The binder covers a mostly helical patch on a glyoxalase from Flavobacterium, where charged and polar side chains lie among a few nonpolar ones, with a short loop alongside.

Target sequence: MNTRDTFLLEFRGQAIGSVTTDSSSEESFQNEVLRPILKLQNDLFIAAFNSYIEKNKVEFTAKTMEAKLAVIDNALQKDVKFRNTLRGAVIGLFTTDEYSIYAENDSNINKRMMSMLAERLKSQIQLFDN

The starting design is a minibinder of 78 residues: KLSLDDAVQLLEFHAKKLARSDSDDEELSDIFADLLDAAEKLAKRLKKSGGGSGSDSSDEEEFYDLVDEITEVFNEIQ

Modelled complex:
């Protein structure tokens, strides 16, 4: 294993959530790879979404809760440039072996990744004040 | 800060996610549930009092501190 990948595994930390012999390959990837990366990058993702709503002149504070949740969903699911930027920030922290696993099932892993990120931002919705 | 009604909606979001969570950390899950219960009790007190007294000011500060703590604990078990 190369120096970069060794550092990334140490830096990201341990799996978050249950990983057993009964776990699917997708559940294992989620808990061993995605959850540690999303947790590590939390402050970056908060900063990125704050920048996004400022740049797009979204009056976020004035919106209803339903509308706020929709802005988050749309930014992460339908805004191609923003979605690809955040997706890259997650994938950029994969080891090379993890990228090989990802490449075999990238459509499903991409959907799960962006859904988890959306839920993470929604759980911290009080931090977005524009 | 969120309005009281919006903060209650955020607590409901966290409660639903906890109920669906397959967390292997029972201690953090128990702490999370206790924090939710405390926050819900404070929210009910704040709604009942109407928010006009100095004691309401102390309860309000504690409530929003709990909302922030709940968010931090949730992010640890996600």
């Amino acid at each position: 294993m190369n120096t970069r990948d060794t550092f990334l595994l140490e830096f990201r930390g341990q799996a978050i959530g249950s990983v057993t012999t009964d776990s699917s390959s997708e559940e294992s990837f989620q808990n061993e790879v995605l959850r540690p990366i999303l947790k590590l990058q939390n402050d970056l993702f908060i900063a990125a979404f704050n920048s996004y709503i400022e740049k797009n002149k979204v009056e976020f504070t004035a919106k209803t809760m339903e509308a706020k949740l929709a802005v988050i969903d749309n930014a992460l699911q339908k805004d191609v440039k923003f979605r690809n930027t955040l997706r890259g920030a997650v994938i950029g922290l994969f080891t090379t072996d993890e990228y090989s696993i990802y490449a075999e099932n990238d459509s499903n892993i991409n959907k799960r990744m962006m859904s988890m990120l959306a839920e993470r931002l929604k759980s911290q919705i009080q931090l977005f004040d524009n | 800060k969120l309005s009281l009604d919006d903060a209650v909606q955020l607590l409901e979001f966290h409660a639903k996610k906890l109920a669906r969570s397959d967390s292997d950390d029972e201690e953090l899950s128990d702490i999370f549930a206790d924090l939710l219960d405390a926050a819900e009790k404070l929210a009910k007190r704040l709604k009942k009092s109407g928010g006009g007294s100095g004691s309401d000011s102390s309860d309000e500060e504690e409530f929003y501190d709990l909302v922030d703590e709940i968010t931090e604990v949730f992010n640890e078990i996600q």

The binder's first and third helices meet the target's stretch from Glu119 to Gln126. The first helix also reaches target Met65 and Lys68, and the third reaches target Lys39.

All structures here, and all verdicts on whether a change strengthens, weakens or maintains binding, are computed rather than measured. Each variant makes one change to the parent sequence, meaning the best binder design up to that point.

## Glu76Ala

What happens when Glu76, in the binder's third helix, is cut back to alanine?

Prediction: Glu76Ala is predicted to be deleterious. The glutamate forms a salt bridge with target Lys39, whereas alanine only grazes that lysine. Losing the charge pair is the likely cost, and the parent sequence keeps Glu76.

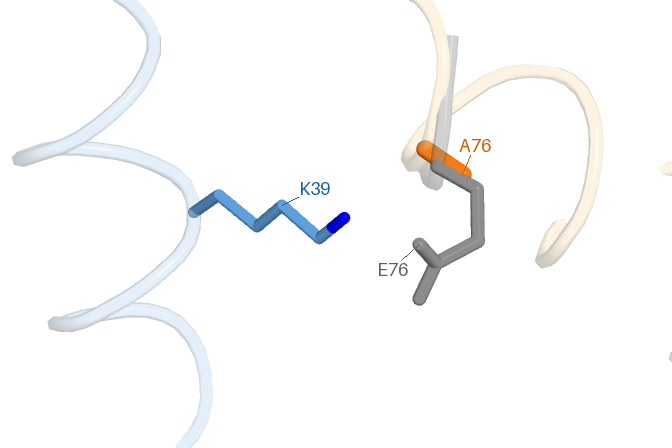
Glu76Ala beside target Lys39, with the old side chain in gray, the new one in orange and the target in blue. In every panel, a dashed line is a polar contact in that particular model; only those that persist from model to model count as bonds in the text.

## Asn75Asp

Can aspartate stand in for the binder's neighboring Asn75?

Prediction: The change is predicted to be deleterious. Asn75 makes a backbone hydrogen bond to target Arg120, hydrogen bonds to Ser123 and Gln124, and rests against Gln124. With aspartate, the binder cannot be placed reliably. Aspartate has a similar shape but adds a charge and lacks a side-chain hydrogen bond donor, which may suit this site poorly.

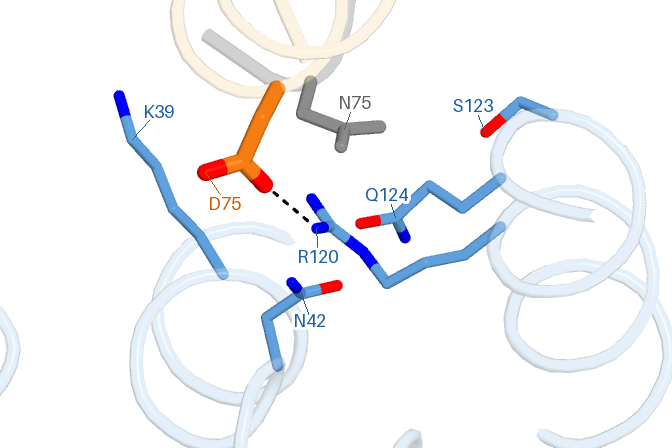
Asn75Asp with target Lys39, Asn42, Arg120, Ser123 and Gln124.

## Gln9Lys

How does lysine compare with Gln9 in the binder's first helix?

Prediction: Gln9Lys is predicted to be neutral. Both side chains lie against target Met65, and both have methylene groups that could supply this contact whatever sits at the tip. The parent sequence retains glutamine.

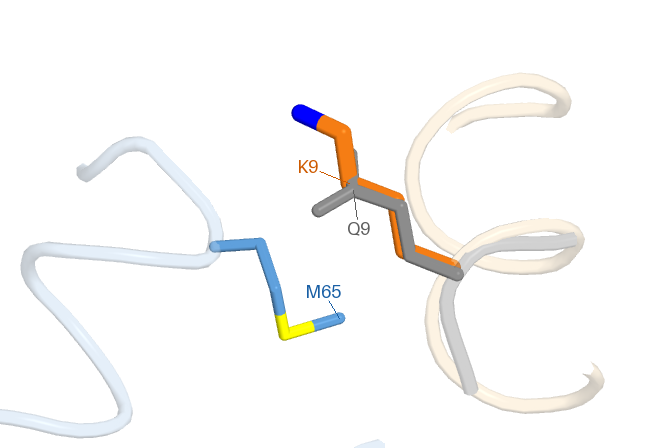
Gln9Lys next to target Met65.

## Lys17Val

Farther along the first helix, what if binder Lys17 becomes valine?

Prediction: This change is predicted to be beneficial. Lysine leans on target Glu119 and forms a salt bridge with it. Valine keeps the packing, while binder Arg20 takes over the salt bridge and binder Phe13 gains contact with Glu119. The shorter side chain may give its neighbors room to settle around the glutamate. Lys17Val joins the parent sequence.

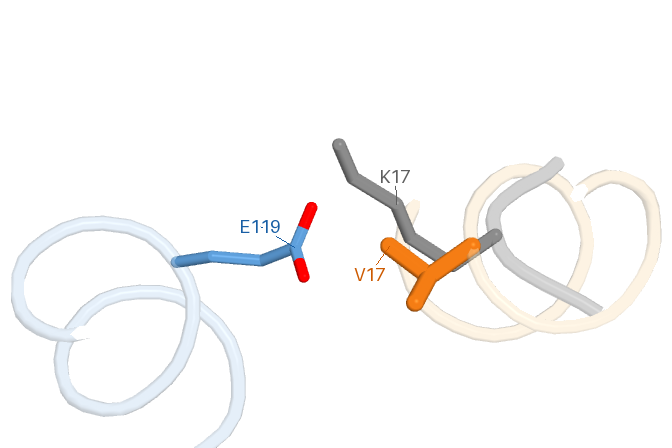
Lys17Val next to target Glu119.

## Leu2Met

What does methionine do in place of Leu2, in the binder's opening loop?

Prediction: Leu2Met is predicted to be strongly deleterious. In the parent sequence, leucine sits against target Gln126. The variant yields no trustworthy binding arrangement, so its contacts cannot explain the result. One possibility is that branched leucine fits in a way that flexible, unbranched methionine does not.

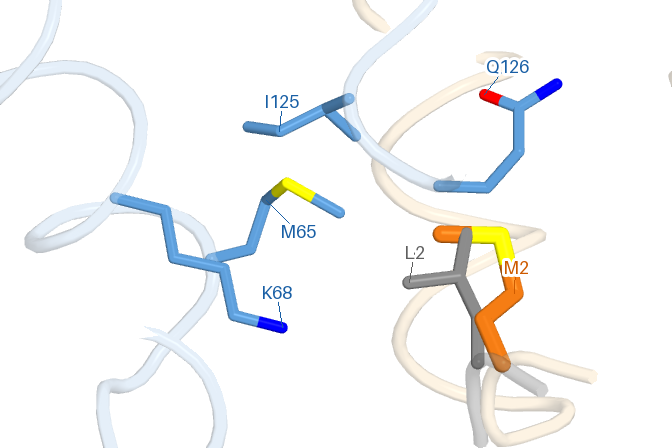
Leu2Met with target Met65, Lys68, Ile125 and Gln126.

## Val17Asp

How does the binder respond when Val17 becomes aspartate?

Prediction: The effect is predicted to be strongly deleterious. Where valine packs against target Glu119, aspartate brings one negative charge close to another. A salt bridge appears elsewhere, between binder Asp22 and target Arg35, but apparently cannot offset the repulsion and lost packing. Valine stays.

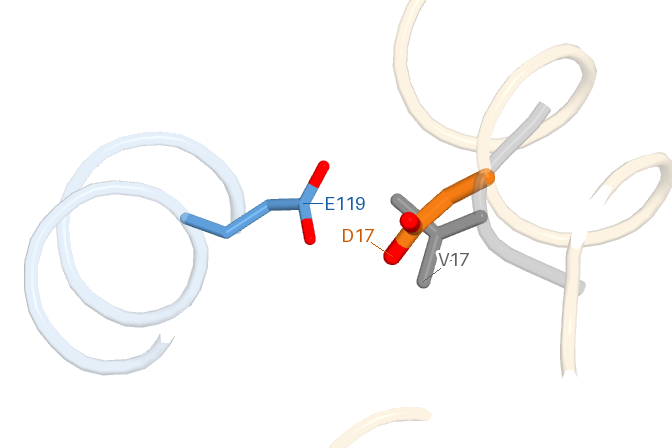
Val17Asp next to target Glu119.

## Leu10Phe

What comes of replacing Leu10, in the binder's first helix, with phenylalanine?

Prediction: Leu10Phe is predicted to be strongly deleterious. Leucine nestles against target Ser123 and Ile125, while the variant's position on the target is uncertain. A larger, rigid ring may not fit the space that leucine fills.

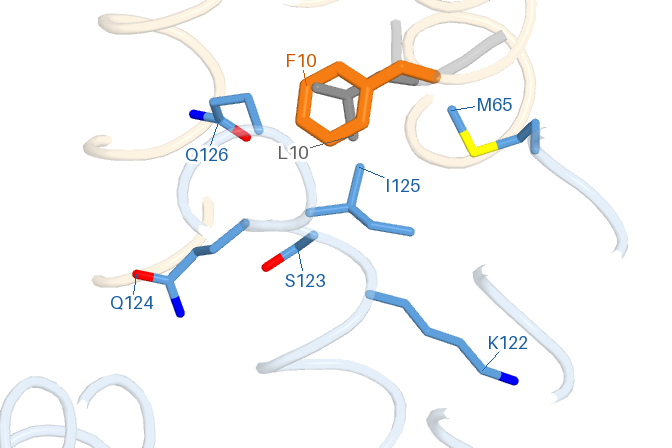
Leu10Phe with target Met65 and Lys122 through Gln126.

## Phe13Leu

One helical turn away, can leucine take the place of binder Phe13?

Prediction: Leucine here is predicted to be deleterious. The phenylalanine ring spans target Glu119, Lys122 and Ser123, and leucine retains only the contact with Lys122. Both side chains are nonpolar, so the ring's broad face is probably what matters.

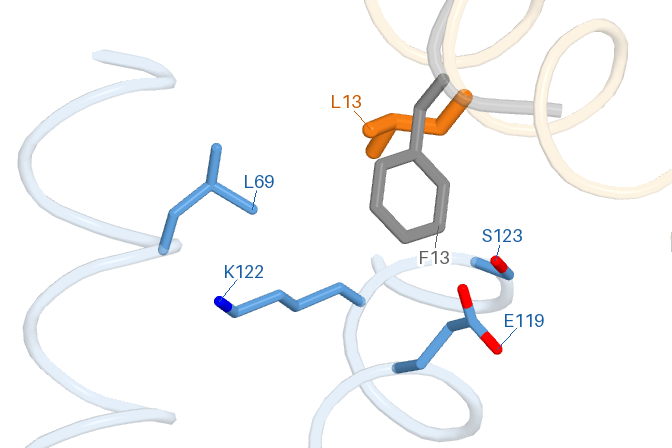
Phe13Leu with target Leu69, Glu119, Lys122 and Ser123.

## Asp22Thr

What if Asp22, in the loop after the binder's first helix, becomes threonine?

Prediction: Asp22Thr is predicted to be deleterious. Asp22 shares a backbone-to-backbone hydrogen bond with target Ser18, although it also lies near the like charge of target Glu27. Threonine removes that charge but makes no lasting contact with the target. The side chain may influence the loop's shape, and so whether its backbone reaches Ser18.

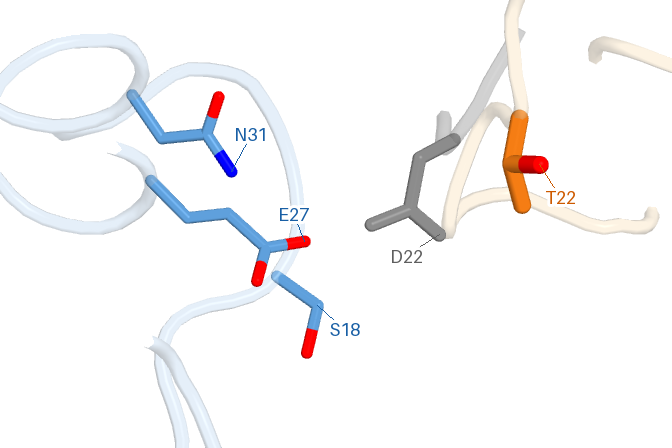
Asp22Thr with target Ser18, Glu27 and Asn31.

## Thr71Tyr

In the binder's third helix, how does tyrosine compare with Thr71?

Prediction: The change is predicted to be strongly deleterious. Threonine rests on target Gln124 and hydrogen bonds to Gln126. The tyrosine variant gives no dependable model of the complex. Both residues carry a hydroxyl, but tyrosine holds it at the far end of a bulky ring, probably too far out to do the same job.

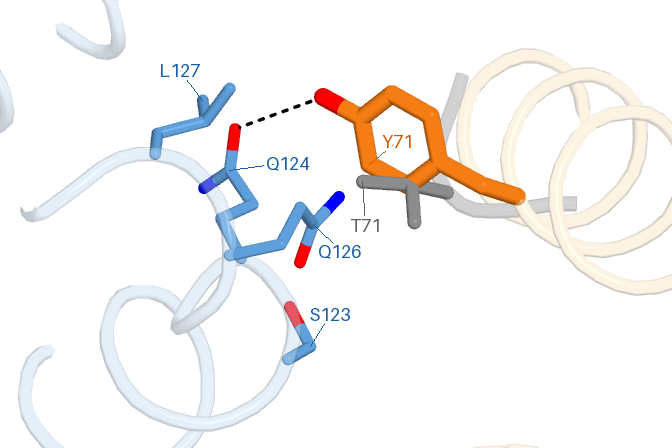
Thr71Tyr with target Ser123, Gln124, Gln126 and Leu127.

## Gln78Ile

What happens when the binder's C-terminal Gln78 becomes isoleucine?

Prediction: Gln78Ile is predicted to be strongly beneficial. The backbone hydrogen bond to target Arg35 remains, while a hydrogen bond to target Glu119 gives way to packing against Arg120. Arginine has a hydrocarbon stalk beneath its charged tip, which plausibly suits isoleucine.

Elsewhere, binder Leu2 gains contact with target Met65, and binder Asp22 gains a hydrogen bond to the backbone of target Ser18 and a backbone hydrogen bond to target Arg35. The binder may therefore sit better as a whole. Gln78Ile is carried forward with Lys17Val.

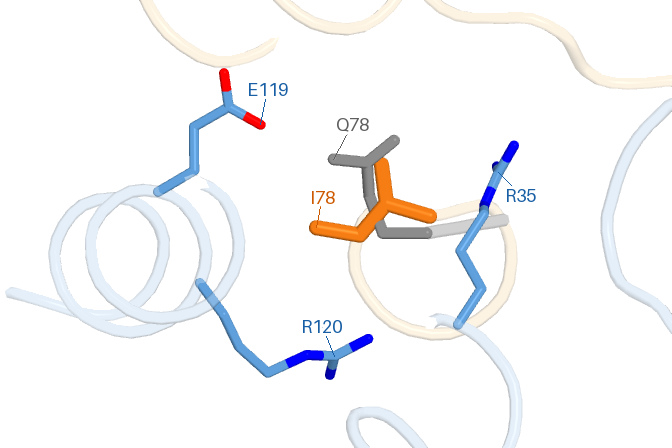
Gln78Ile with target Arg35, Glu119 and Arg120.

## His14Gln

Can glutamine substitute for His14 in the binder's first helix?

Prediction: This variant is predicted to be deleterious. Both residues touch target Ser123 and hydrogen bond to its backbone, so the local contacts do not explain the result. Binder Leu10 gains contact with target Gln126, but hydrogen bonds vanish between binder Asp68 and target Gln126, and between binder Asn75 and target Ser123. The cost may lie in how the third helix is seated.

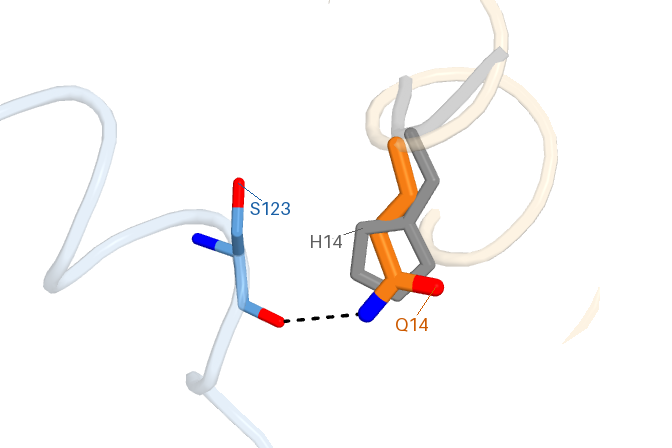
His14Gln next to target Ser123.

## Asp24Tyr

What does tyrosine do in place of the binder's loop residue Asp24?

Prediction: Asp24Tyr is predicted to be deleterious. Aspartate only brushes target Gly17 and Ser18, and tyrosine brushes Gly17 alone. The likelier cause is indirect: binder Asp22 loses its hydrogen bond to the backbone of target Ser18, and binder Asp22 and Ile77 lose their backbone hydrogen bonds to target Arg35.

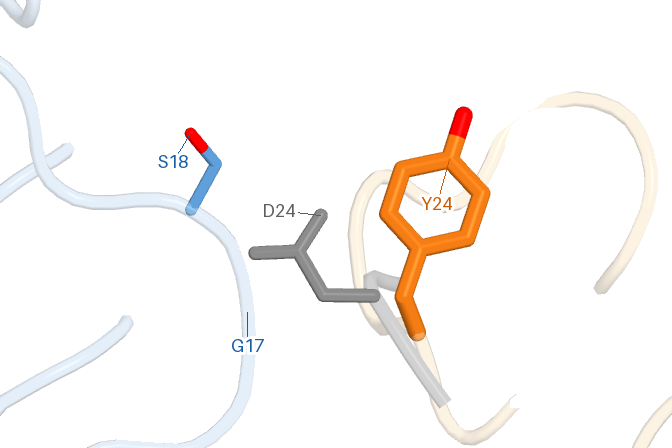
Asp24Tyr with target Gly17 and Ser18.

## Phe13Ile

How does isoleucine fare in place of Phe13 in the binder's first helix?

Prediction: It is predicted to be strongly deleterious. Isoleucine touches target Leu69 instead of Glu119, Lys122 and Ser123. Binder Leu2 also loses contact with target Met65, and binder Asp22 and Asn75 lose hydrogen bonds to target Arg35 and Ser123, respectively. This compact, branched side chain seems to unsettle the wider interface.

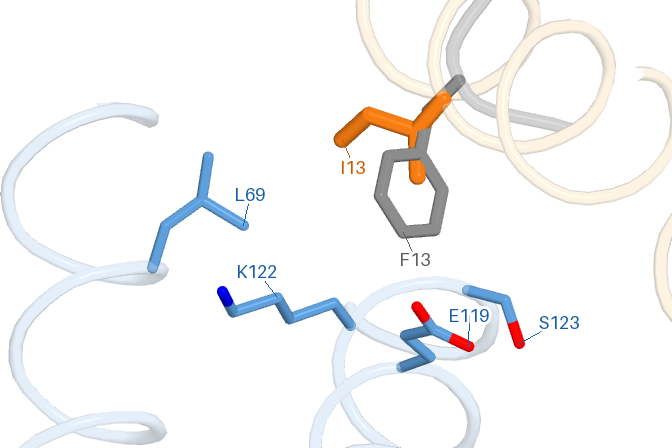
Phe13Ile with target Leu69, Glu119, Lys122 and Ser123.

## Phe13His

What about exchanging binder Phe13 for another aromatic residue, histidine?

Prediction: Phe13His is predicted to be strongly deleterious. Histidine touches and hydrogen bonds to target Glu119 but gives up Lys122 and Ser123. Binder Arg20 loses its salt bridge to Glu119, and backbone hydrogen bonds disappear from binder Asp22 to target Arg35 and from binder Glu76 to target Lys39. A smaller, polar ring apparently cannot replace phenylalanine's nonpolar surface.

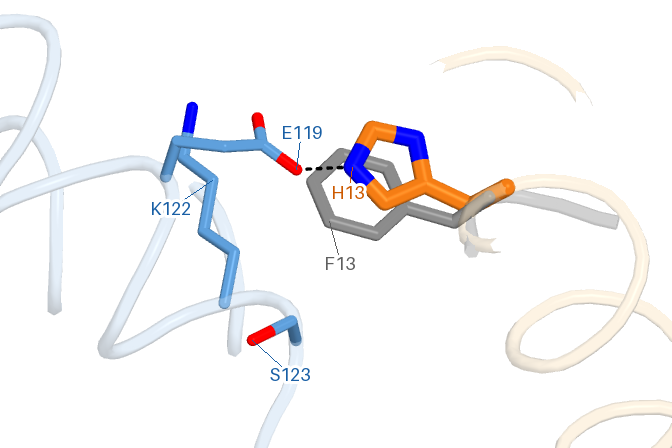
Phe13His with target Glu119, Lys122 and Ser123.

## Asn75Thr

What if Asn75, in the binder's third helix, becomes threonine?

Prediction: Threonine is predicted to be beneficial. It keeps the backbone hydrogen bond to target Arg120 and the packing against Gln124, while dropping the hydrogen bond to Ser123. These contacts do not explain the gain, though the comparison with aspartate suggests that a small, uncharged residue suits the site. Asn75Thr enters the parent sequence.

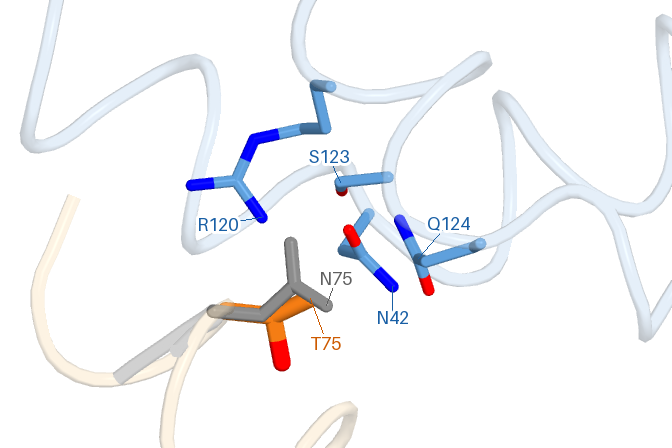
Asn75Thr with target Asn42, Arg120, Ser123 and Gln124.

## Lys1His

What is the effect of changing the binder's N-terminal Lys1 to histidine?

Prediction: Lys1His is predicted to be neutral. Neither residue makes a persistent contact with the target, which probably accounts for the indifference. Lysine is retained.

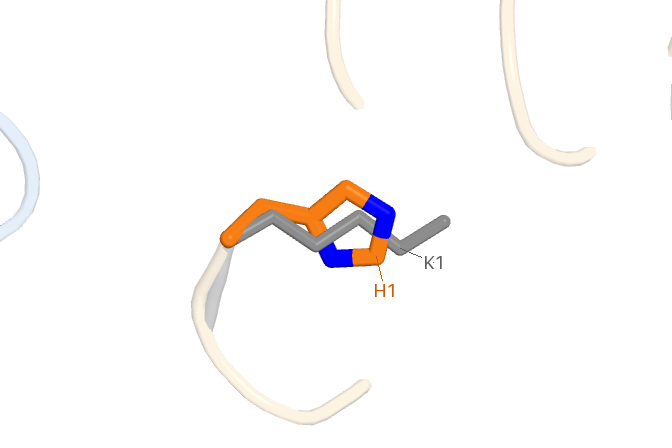
Lys1His, with no target residue near enough to be drawn.

## Ser49Ala

In the binder's second helix, how does alanine compare with Ser49?

Prediction: The change is predicted to be deleterious. Neither residue holds a contact with the target, yet the loop contacts shift. Binder Asp22 stops packing against target Gly17 and Ser18, and exchanges its hydrogen bond to the Ser18 backbone for a backbone-to-backbone one. Binder Asp24 gains contact with Ser18. How position 49 would cause this is unclear, and serine stays.

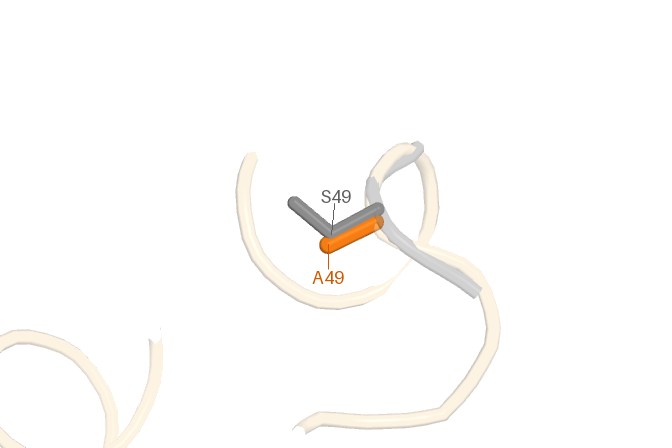
Ser49Ala, with no target residue near enough to be drawn.

## What this target wants from a binder

The best design combines Lys17Val, Asn75Thr and Gln78Ile. It is predicted to bind far better than the starting design, and its interface is modelled with confidence.

Final sequence: KLSLDDAVQLLEFHAKVLARSDSDDEELSDIFADLLDAAEKLAKRLKKSGGGSGSDSSDEEEFYDLVDEITEVFTEII

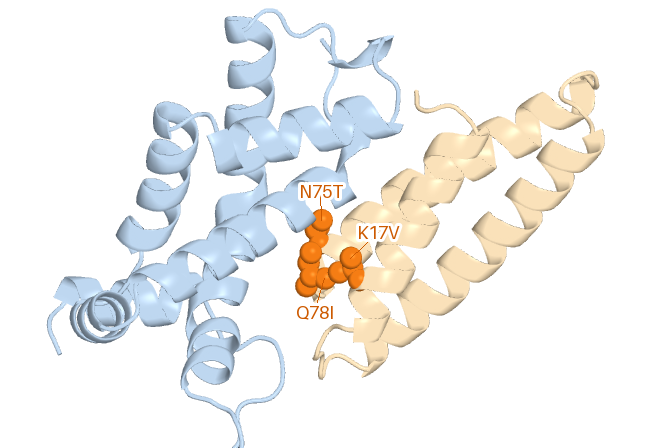
The final complex, with the target in pale blue, the binder in pale orange and the side chains that differ from the start as orange spheres.

The predictions favor close packing along the target's Glu119 to Gln126 stretch. On the binder's first helix, that means leucine at position 10, a broad phenylalanine ring at 13 and histidine at 14, all meeting target Ser123. Compact Val17 lies against target Glu119, leaving binder Arg20 to pair with its charge. Leucine is also preferred to methionine at binder position 2.

Toward the binder's other end, they favor small, uncharged threonines at 71 and 75 against target Gln124, an acidic residue at 76 for target Lys39, and nonpolar isoleucine at 78 against target Arg120. In the binder's loop, Asp22 and Asp24 are preferred beside target Gly17 and Ser18. Binder positions 1 and 9 each tolerate the one alternative tried.

The predictions argue against negative charge at binder positions 17 and 75, bulky rings at 10, 24 and 71, and smaller or more polar replacements for Phe13. Even on this polar surface, they can favor a well-fitting nonpolar side chain over a hydrogen bond or salt bridge when the surrounding contacts hold.